The target is a LytTR family transcriptional regulator from an unclassified Sphingobacterium.

Target sequence: MILSQANDCHLALVDIPNGNQPLKLLPSDFIFAKSMDNYCMIYFRKDGMVKKQMVRITLSRLSELLNTRSIHRCHRSFLVNFEKILVKEGNAQGFLLRFADTEDCAVISRSALESVRPYLSD

Starting binder sequence: MTPEELIRFYKAFMANPENKEEYKRELRRRIEEEPEYKRLSEEEREELLRAMYNFFAKRSQDAFDKLLNLFMDYFMR

In silico complex, binder last:
């Protein structure tokens, strides 16, 4: 048994609504999500592998459910766990973000850079 | 076919339901052309086609969500 604080998100599964098959994950297993129309493609670790799943949810609602200090909106289409960033590459549009065990990337927009800079590890 | 293309496909069908048989044939063709389709078991193929036909019969968001997630599970692992 682990002693909890009010925001003990890393120790409890979060239920992300997905019809009759909710996606259950620890916030620490969340890597990033990309919005696509009224869906998010959610990338997460399960059984040592990166999985992805489409869920009809907004990035804002997803962020609220995960409720985790390292997870932030950094682009209109991306929600990212900044503890999972492997490589950050500057370009004209901002930063391209790469993660372990997946070829798919996220983006920090130029406009979001100042707000998320405190969460970047270098 | 990308998940975004599949979402657009169904929005086009929902806007033009009178063309249901054309949309069914085209979606089935695209599914059967996926590189991973031949690697699916007979049961997996049946499940996928059943979800597709169920969506066209019910025309509901929940039926589409089920199909989309099967597509992700089988083709976008």
């Amino acid at each position: 048994m682990i002693l909890s604080q009010a925001n003990d998100c890393h120790l409890a599964l979060v239920d992300i609504p997905n019809g009759n098959q909710p996606l259950k994950l620890l916030p620490s297993d969340f890597i990033f999500a990309k919005s696509m129309d009224n869906y998010c493609m959610i990338y997460f670790r399960k059984d040592g592998m990166v999985k992805k799943q489409m869920v009809r949810i907004t990035l804002s609602r997803l962020s609220e459910l995960l409720n985790t200090r390292s997870i932030h909106r950094c682009h209109r289409s991306f929600l990212v766990n900044f503890e999972k960033i492997l490589v950050k590459e500057g370009n004209a549009q901002g930063f391209l973000l790469r993660f372990a065990d997946t070829e798919d990337c996220a983006v920090i927009s130029r406009s979001a850079l100042e707000s998320v800079r405190p969460y970047l590890s270098d | 076919m990308t998940p975004e293309e599949l979402i657009r496909f169904y929005k086009a069908f929902m806007a033009n339901p009178e063309n249901k048989e054309e949309y069914k044939r085209e979606l089935r063709r695209r599914i059967e052309e996926e590189p991973e389709y031949k690697r699916l078991s007979e049961e997996e193929r049946e499940e996928l086609l059943r979800a597709m036909y169920n969506f066209f019969a019910k025309r509901s968001q929940d039926a589409f969500d089920k199909l989309l997630n099967l597509f992700m599970d089988y083709f976008m692992r």

All structures are computed, and every effect on binding is a prediction drawn from them rather than a measurement.

## Design 1: N69D

N69D is predicted to bind more weakly than the parent, the best design so far and here the starting binder. N69 hydrogen-bonds to the backbone of target M54, whereas the variant has no reliable docked structure. Aspartate lacks the amide donor, which may be what this strand requires.

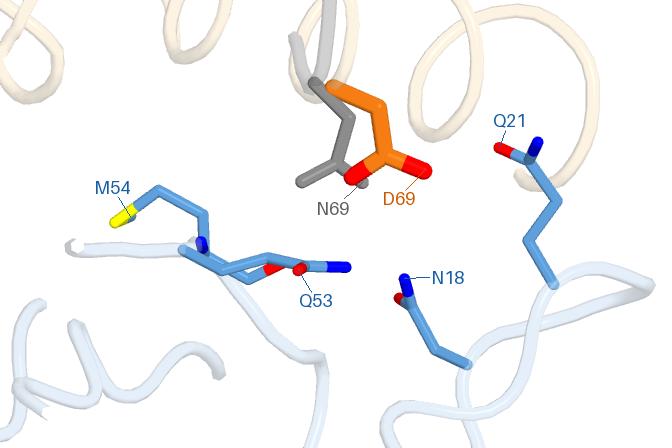
N69D overlaid on the parent's pose near target Q53 and M54, with the old side chain gray, the new one orange and target residues blue. In every panel, a dashed line is a polar contact in that particular model; a bond that most other predictions lack is treated as absent in the text.

## Design 2: M72D

The predicted affinity of the M72D variant falls behind the parent's. M72 lies against target M41, K52 and M54; with aspartate, the binder's placement becomes uncertain. A charge is probably costly on this largely nonpolar patch, despite the lysine.

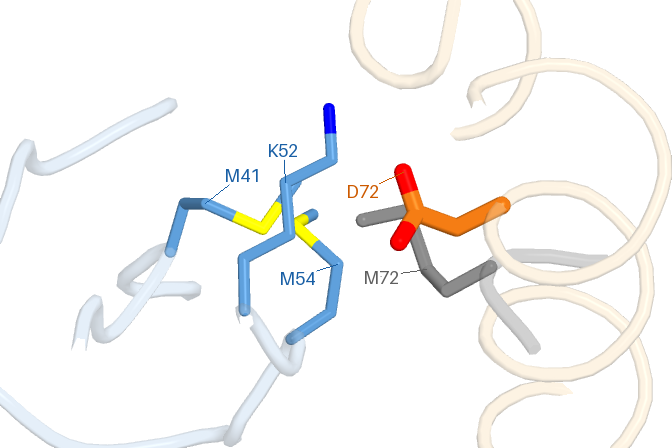
M72D with target M41, K52 and M54.

## Design 3: P3W and D65F

P3W and D65F together lower predicted binding. In the parent, P3 rests on target M36, M41 and M54, while D65 hydrogen-bonds to target Y39 and forms a salt bridge with target R56. No dependable complex emerges. Added bulk or lost polar bonds could each be responsible.

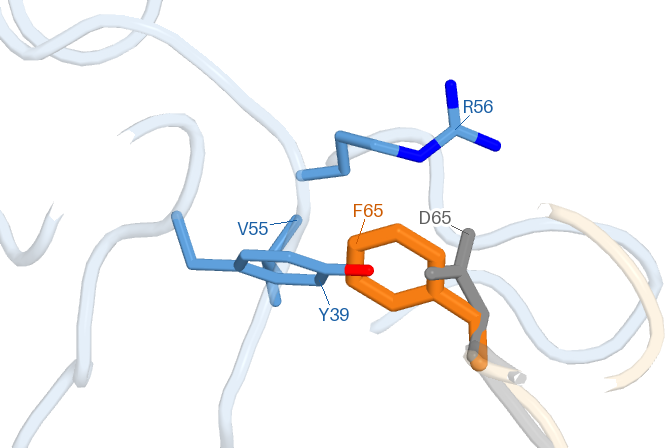
D65F overlaid on the parent's pose near target Y39 and R56.

## Design 4: M72W and M76Y

Following M72W and M76Y, computed affinity decreases relative to the parent. M72 sits on the target's M41 patch and M76 only grazes target K52. The variant's docking is unresolved; the rings may crowd this region, though their effects cannot be separated.

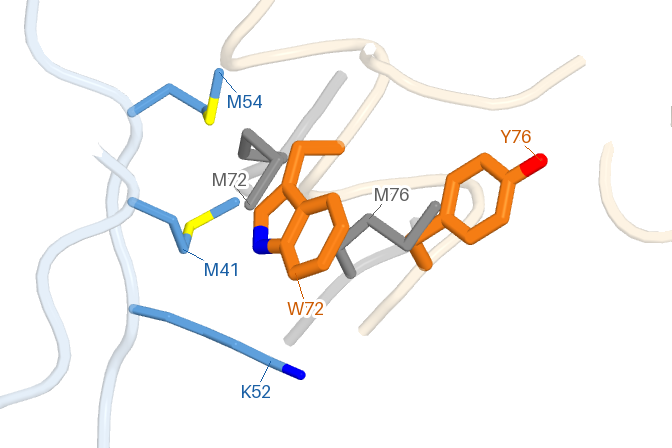
M72W and M76Y with target M41, K52 and M54.

## Design 5: Q61M

With Q61M, the binder is predicted to hold the target less firmly. Q61 hydrogen-bonds to target Y39 and leans on target R56, and the variant cannot be placed reliably. This setting seems to prefer a polar side chain.

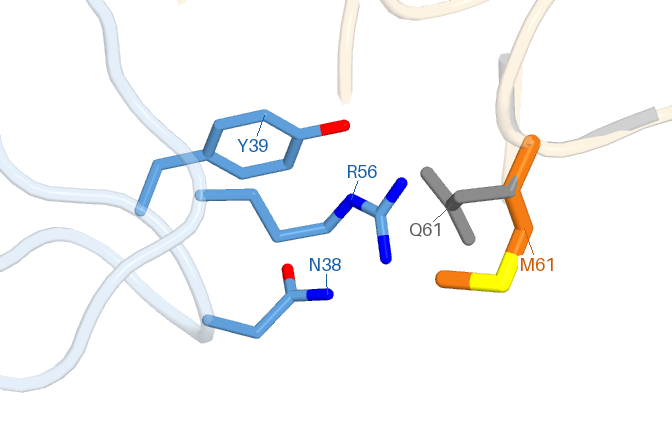
Q61M overlaid on the parent's pose near target N38, Y39 and R56.

## Design 6: A12D and Q61D

The A12D/Q61D variant is predicted to bind more strongly than the parent. D61 gives up the hydrogen bond to target Y39 but adds a salt bridge to target R56, already paired with binder D62 and D65. Position 12 makes no lasting contact either way. Charge complementarity is a plausible explanation, although Q61D is not tested alone. Both replacements are kept.

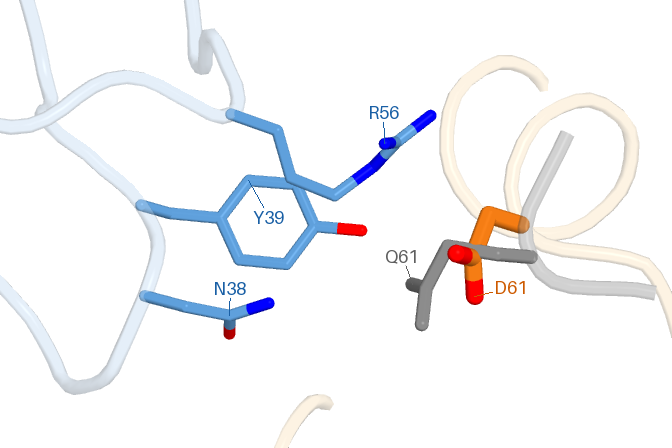
Q61D with target N38, Y39 and R56.

## Design 7: E4Q and L70T

In computed affinity, the E4Q/L70T variant comes out ahead of its parent, design 6. Position 4 touches target M36 before and after, and position 70 stays off the interface, so the contacts do not explain the gain. Removing a negative charge near target D37 might help. Both replacements carry forward.

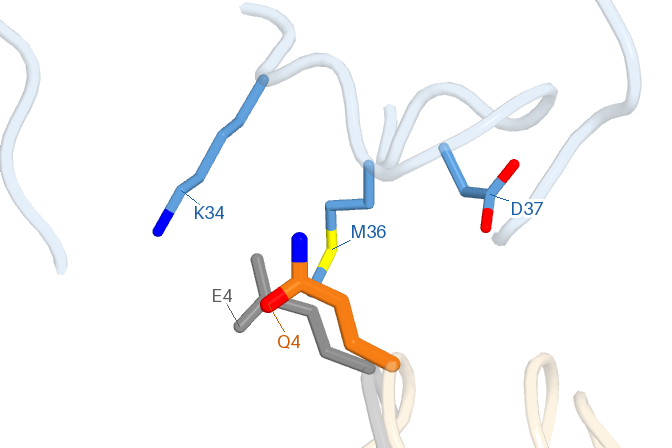
E4Q with target K34, M36 and D37.

## Design 8: K11E and N69Y

K11E and N69Y send predicted binding sharply down from design 7, the new parent. There, K11 forms a salt bridge with target D37 and N69 bonds to the target M54 backbone. The variant yields no trustworthy complex. Glutamate could repel D37 and tyrosine may not fit against the strand; either could account for the loss.

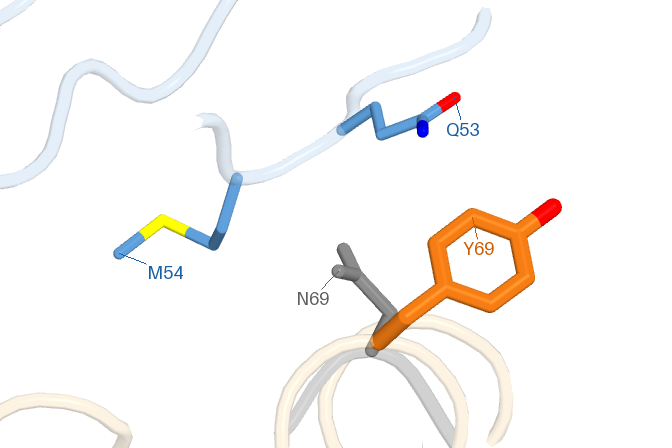
N69Y overlaid on the parent's pose near target Q53 and M54.

## Design 9: F9L and D65L

Modelled affinity decreases after F9L and D65L. L65 touches target Y39 and M54 but loses aspartate's hydrogen bond to Y39 and salt bridge to target R56. Binder L68 also leaves Y39. Position 9 has no stable target contact in either form, so the lost polar bonds are the likelier cause, though a folding effect of F9L remains possible.

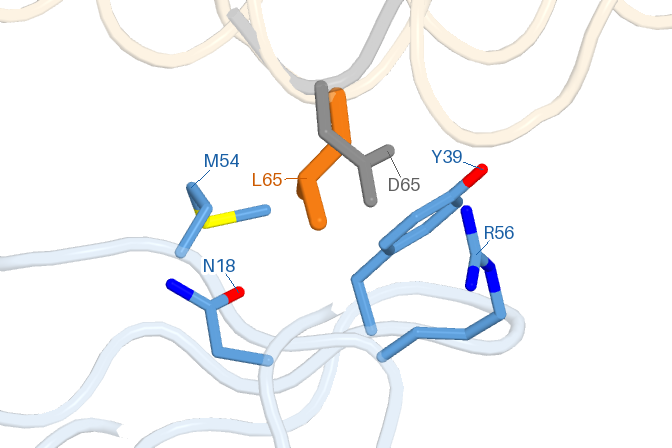
D65L with target N18, Y39, M54 and R56.

## Design 10: L68M

With L68M, the modelled grip on the target loosens. Leucine spans target Y39 and M54, whereas methionine reaches only M54. Binder N69 trades the M54 backbone for target Q53, and binder M76 loses its backbone hydrogen bond to target K52. A new contact between binder P3 and M54 apparently does not compensate. Leucine's branched shape may keep this helix seated.

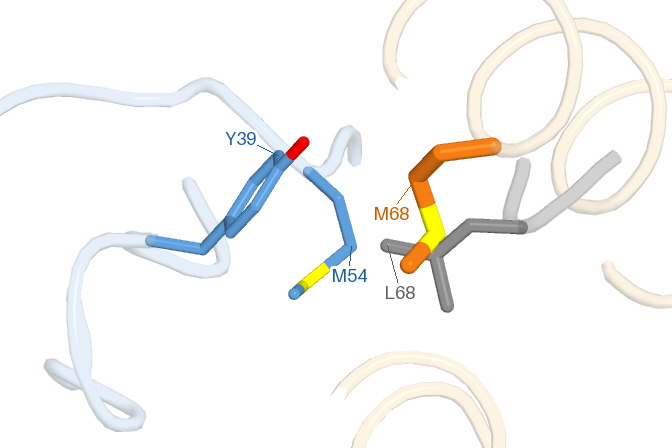
L68M with target Y39 and M54.

## Design 11: I7A and K11R

Against the parent, I7A with K11R is predicted to be much weaker. I7 nestles against target D37 and Y39, and K11 pairs with D37; the variant's binding mode is undetermined. Arginine preserves the charge, so lost isoleucine packing is the more obvious suspect, but neither replacement is isolated.

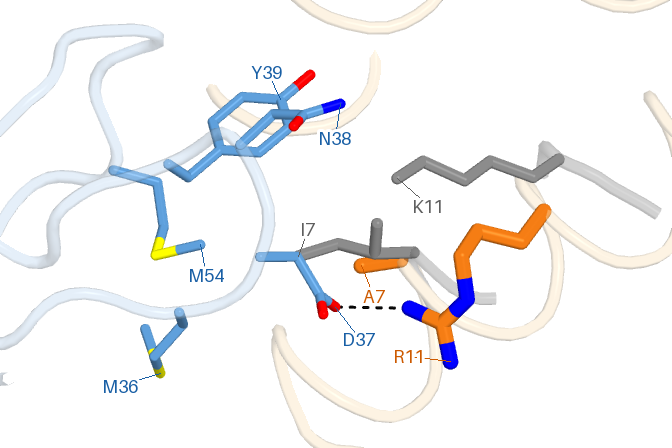
I7A and K11R with target M36, D37, N38, Y39 and M54.

## Design 12: P3F

The P3F variant trails the parent in predicted affinity. Proline here touches target M36, and phenylalanine extends to target D37 and M54 as well. However, binder Q4, I7 and M72 lose contact with target M36, D37 and K52, respectively. The ring appears to gain its contacts by displacing others.

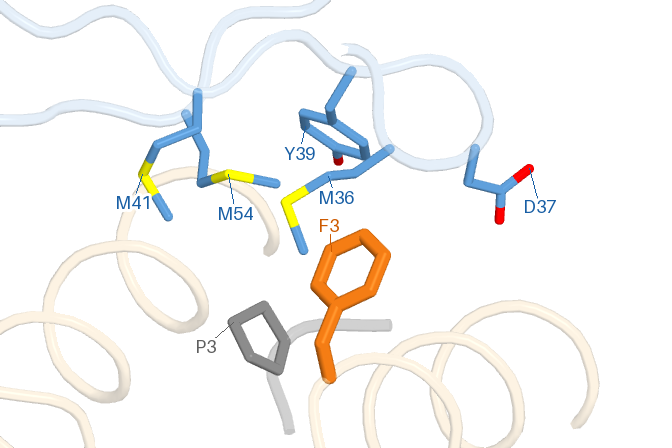
P3F with target M36, D37, Y39, M41 and M54.

## Design 13: M72V

M72V raises predicted binding far above the parent's. Valine retains target M41 and K52 while releasing target M54, and binder M76 now settles onto M41. A compact nonpolar residue may let the helix end sit closer, consistent with the poorer results for aspartate and for the tryptophan-containing variant. This design becomes the parent.

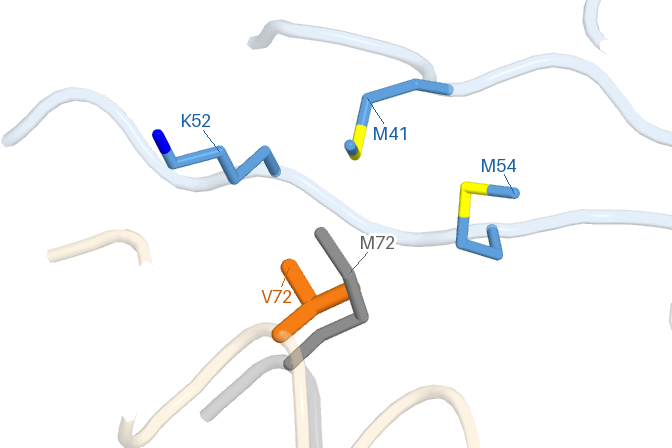
M72V with target M41, K52 and M54.

## Design 14: D73R

With D73R, expected affinity declines relative to the parent. D73 only brushes target K52, and arginine makes no persistent contact. The reversal may turn a weak attraction to the lysine into repulsion.

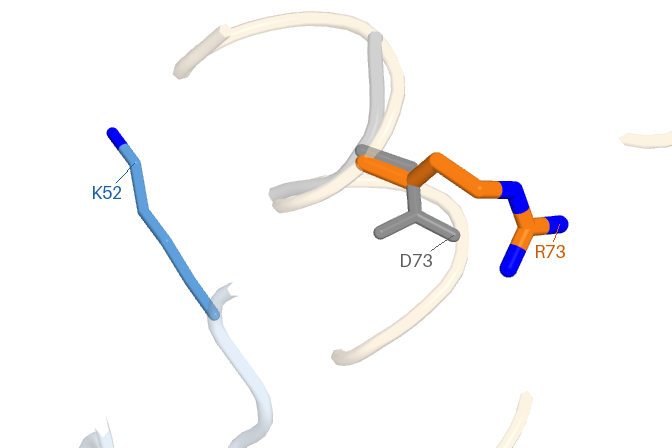
D73R with target K52.

## Design 15: F55A

With F55A, the binder is predicted to hold the target more firmly. Neither side chain at this position in helix 4 engages the target, but binder P3 gains contact with target M41. Any benefit is presumably indirect, perhaps through a shift in helix packing. The replacement is retained.

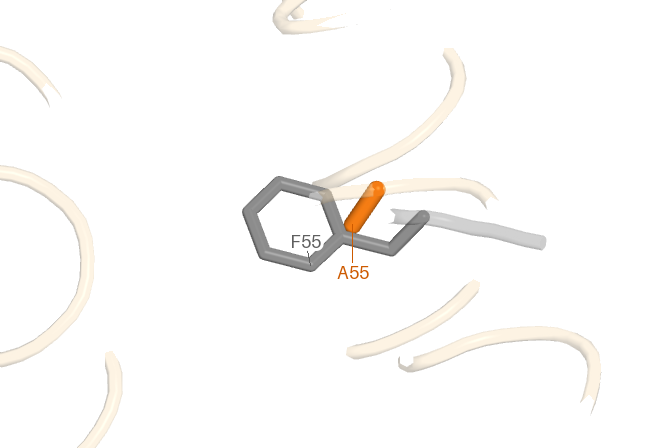
F55A, with no target residue close enough to be drawn.

## Design 16: E47R

E47R is predicted to be roughly equivalent to its parent, design 15. Both side chains lie away from the target on helix 4, which probably explains why the charge matters little. The replacement is not kept.

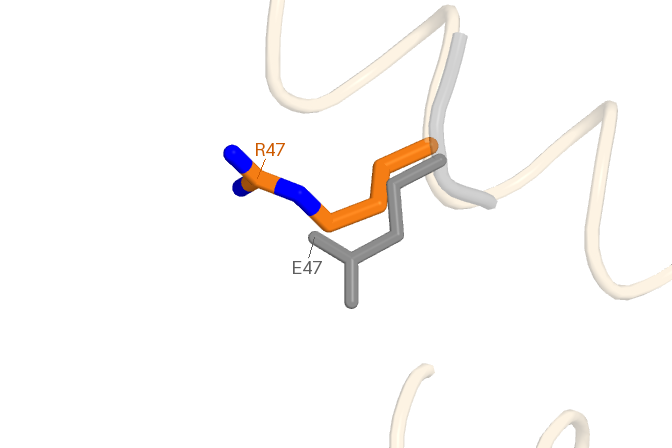
E47R, with no target residue near enough to be shown.

## Final design and interface requirements

Design 15 is the best overall, carrying E4Q, A12D, F55A, Q61D, L70T and M72V. Its modelled interface is well defined, and its predicted binding is far stronger than that of the starting binder.

Final binder sequence: MTPQELIRFYKDFMANPENKEEYKRELRRRIEEEPEYKRLSEEEREELLRAMYNAFAKRSDDAFDKLLNTFVDYFMR

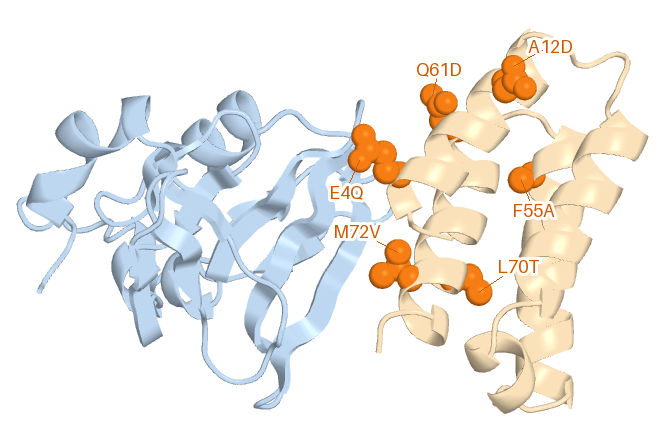
The final complex, with the target pale blue, the binder pale orange and side chains that differ from the start as orange spheres.

The predictions favor a binder that covers the target's strands with helix 5 and meets the D37–N38 loop with helix 1. On helix 5, they favor aspartates at 61, 62 and 65 around target R56, with D65 also hydrogen-bonding to target Y39. Binder F64 and L68 cover Y39, and L68 extends to target M54. Position 69 suits an asparagine bonded to the M54 backbone. Position 72 suits a compact nonpolar residue such as valine, which shares target M41 with binder M76.

On helix 1, the favored arrangement has a small P3 against target M41, Q4 against target M36, and I7 against target D37 and Y39. In the final model, binder R8 supplies the salt bridge to D37 and K11 hydrogen-bonds to target N38.

The predictions disfavor an aromatic ring at binder position 3, methionine at 61 or 68, aspartate at 69 or 72, and arginine at 73. On the less certain evidence of paired replacements, they also argue against nonpolar residues at 65, large rings at 69, 72 or 76, alanine at 7 and glutamate at 11.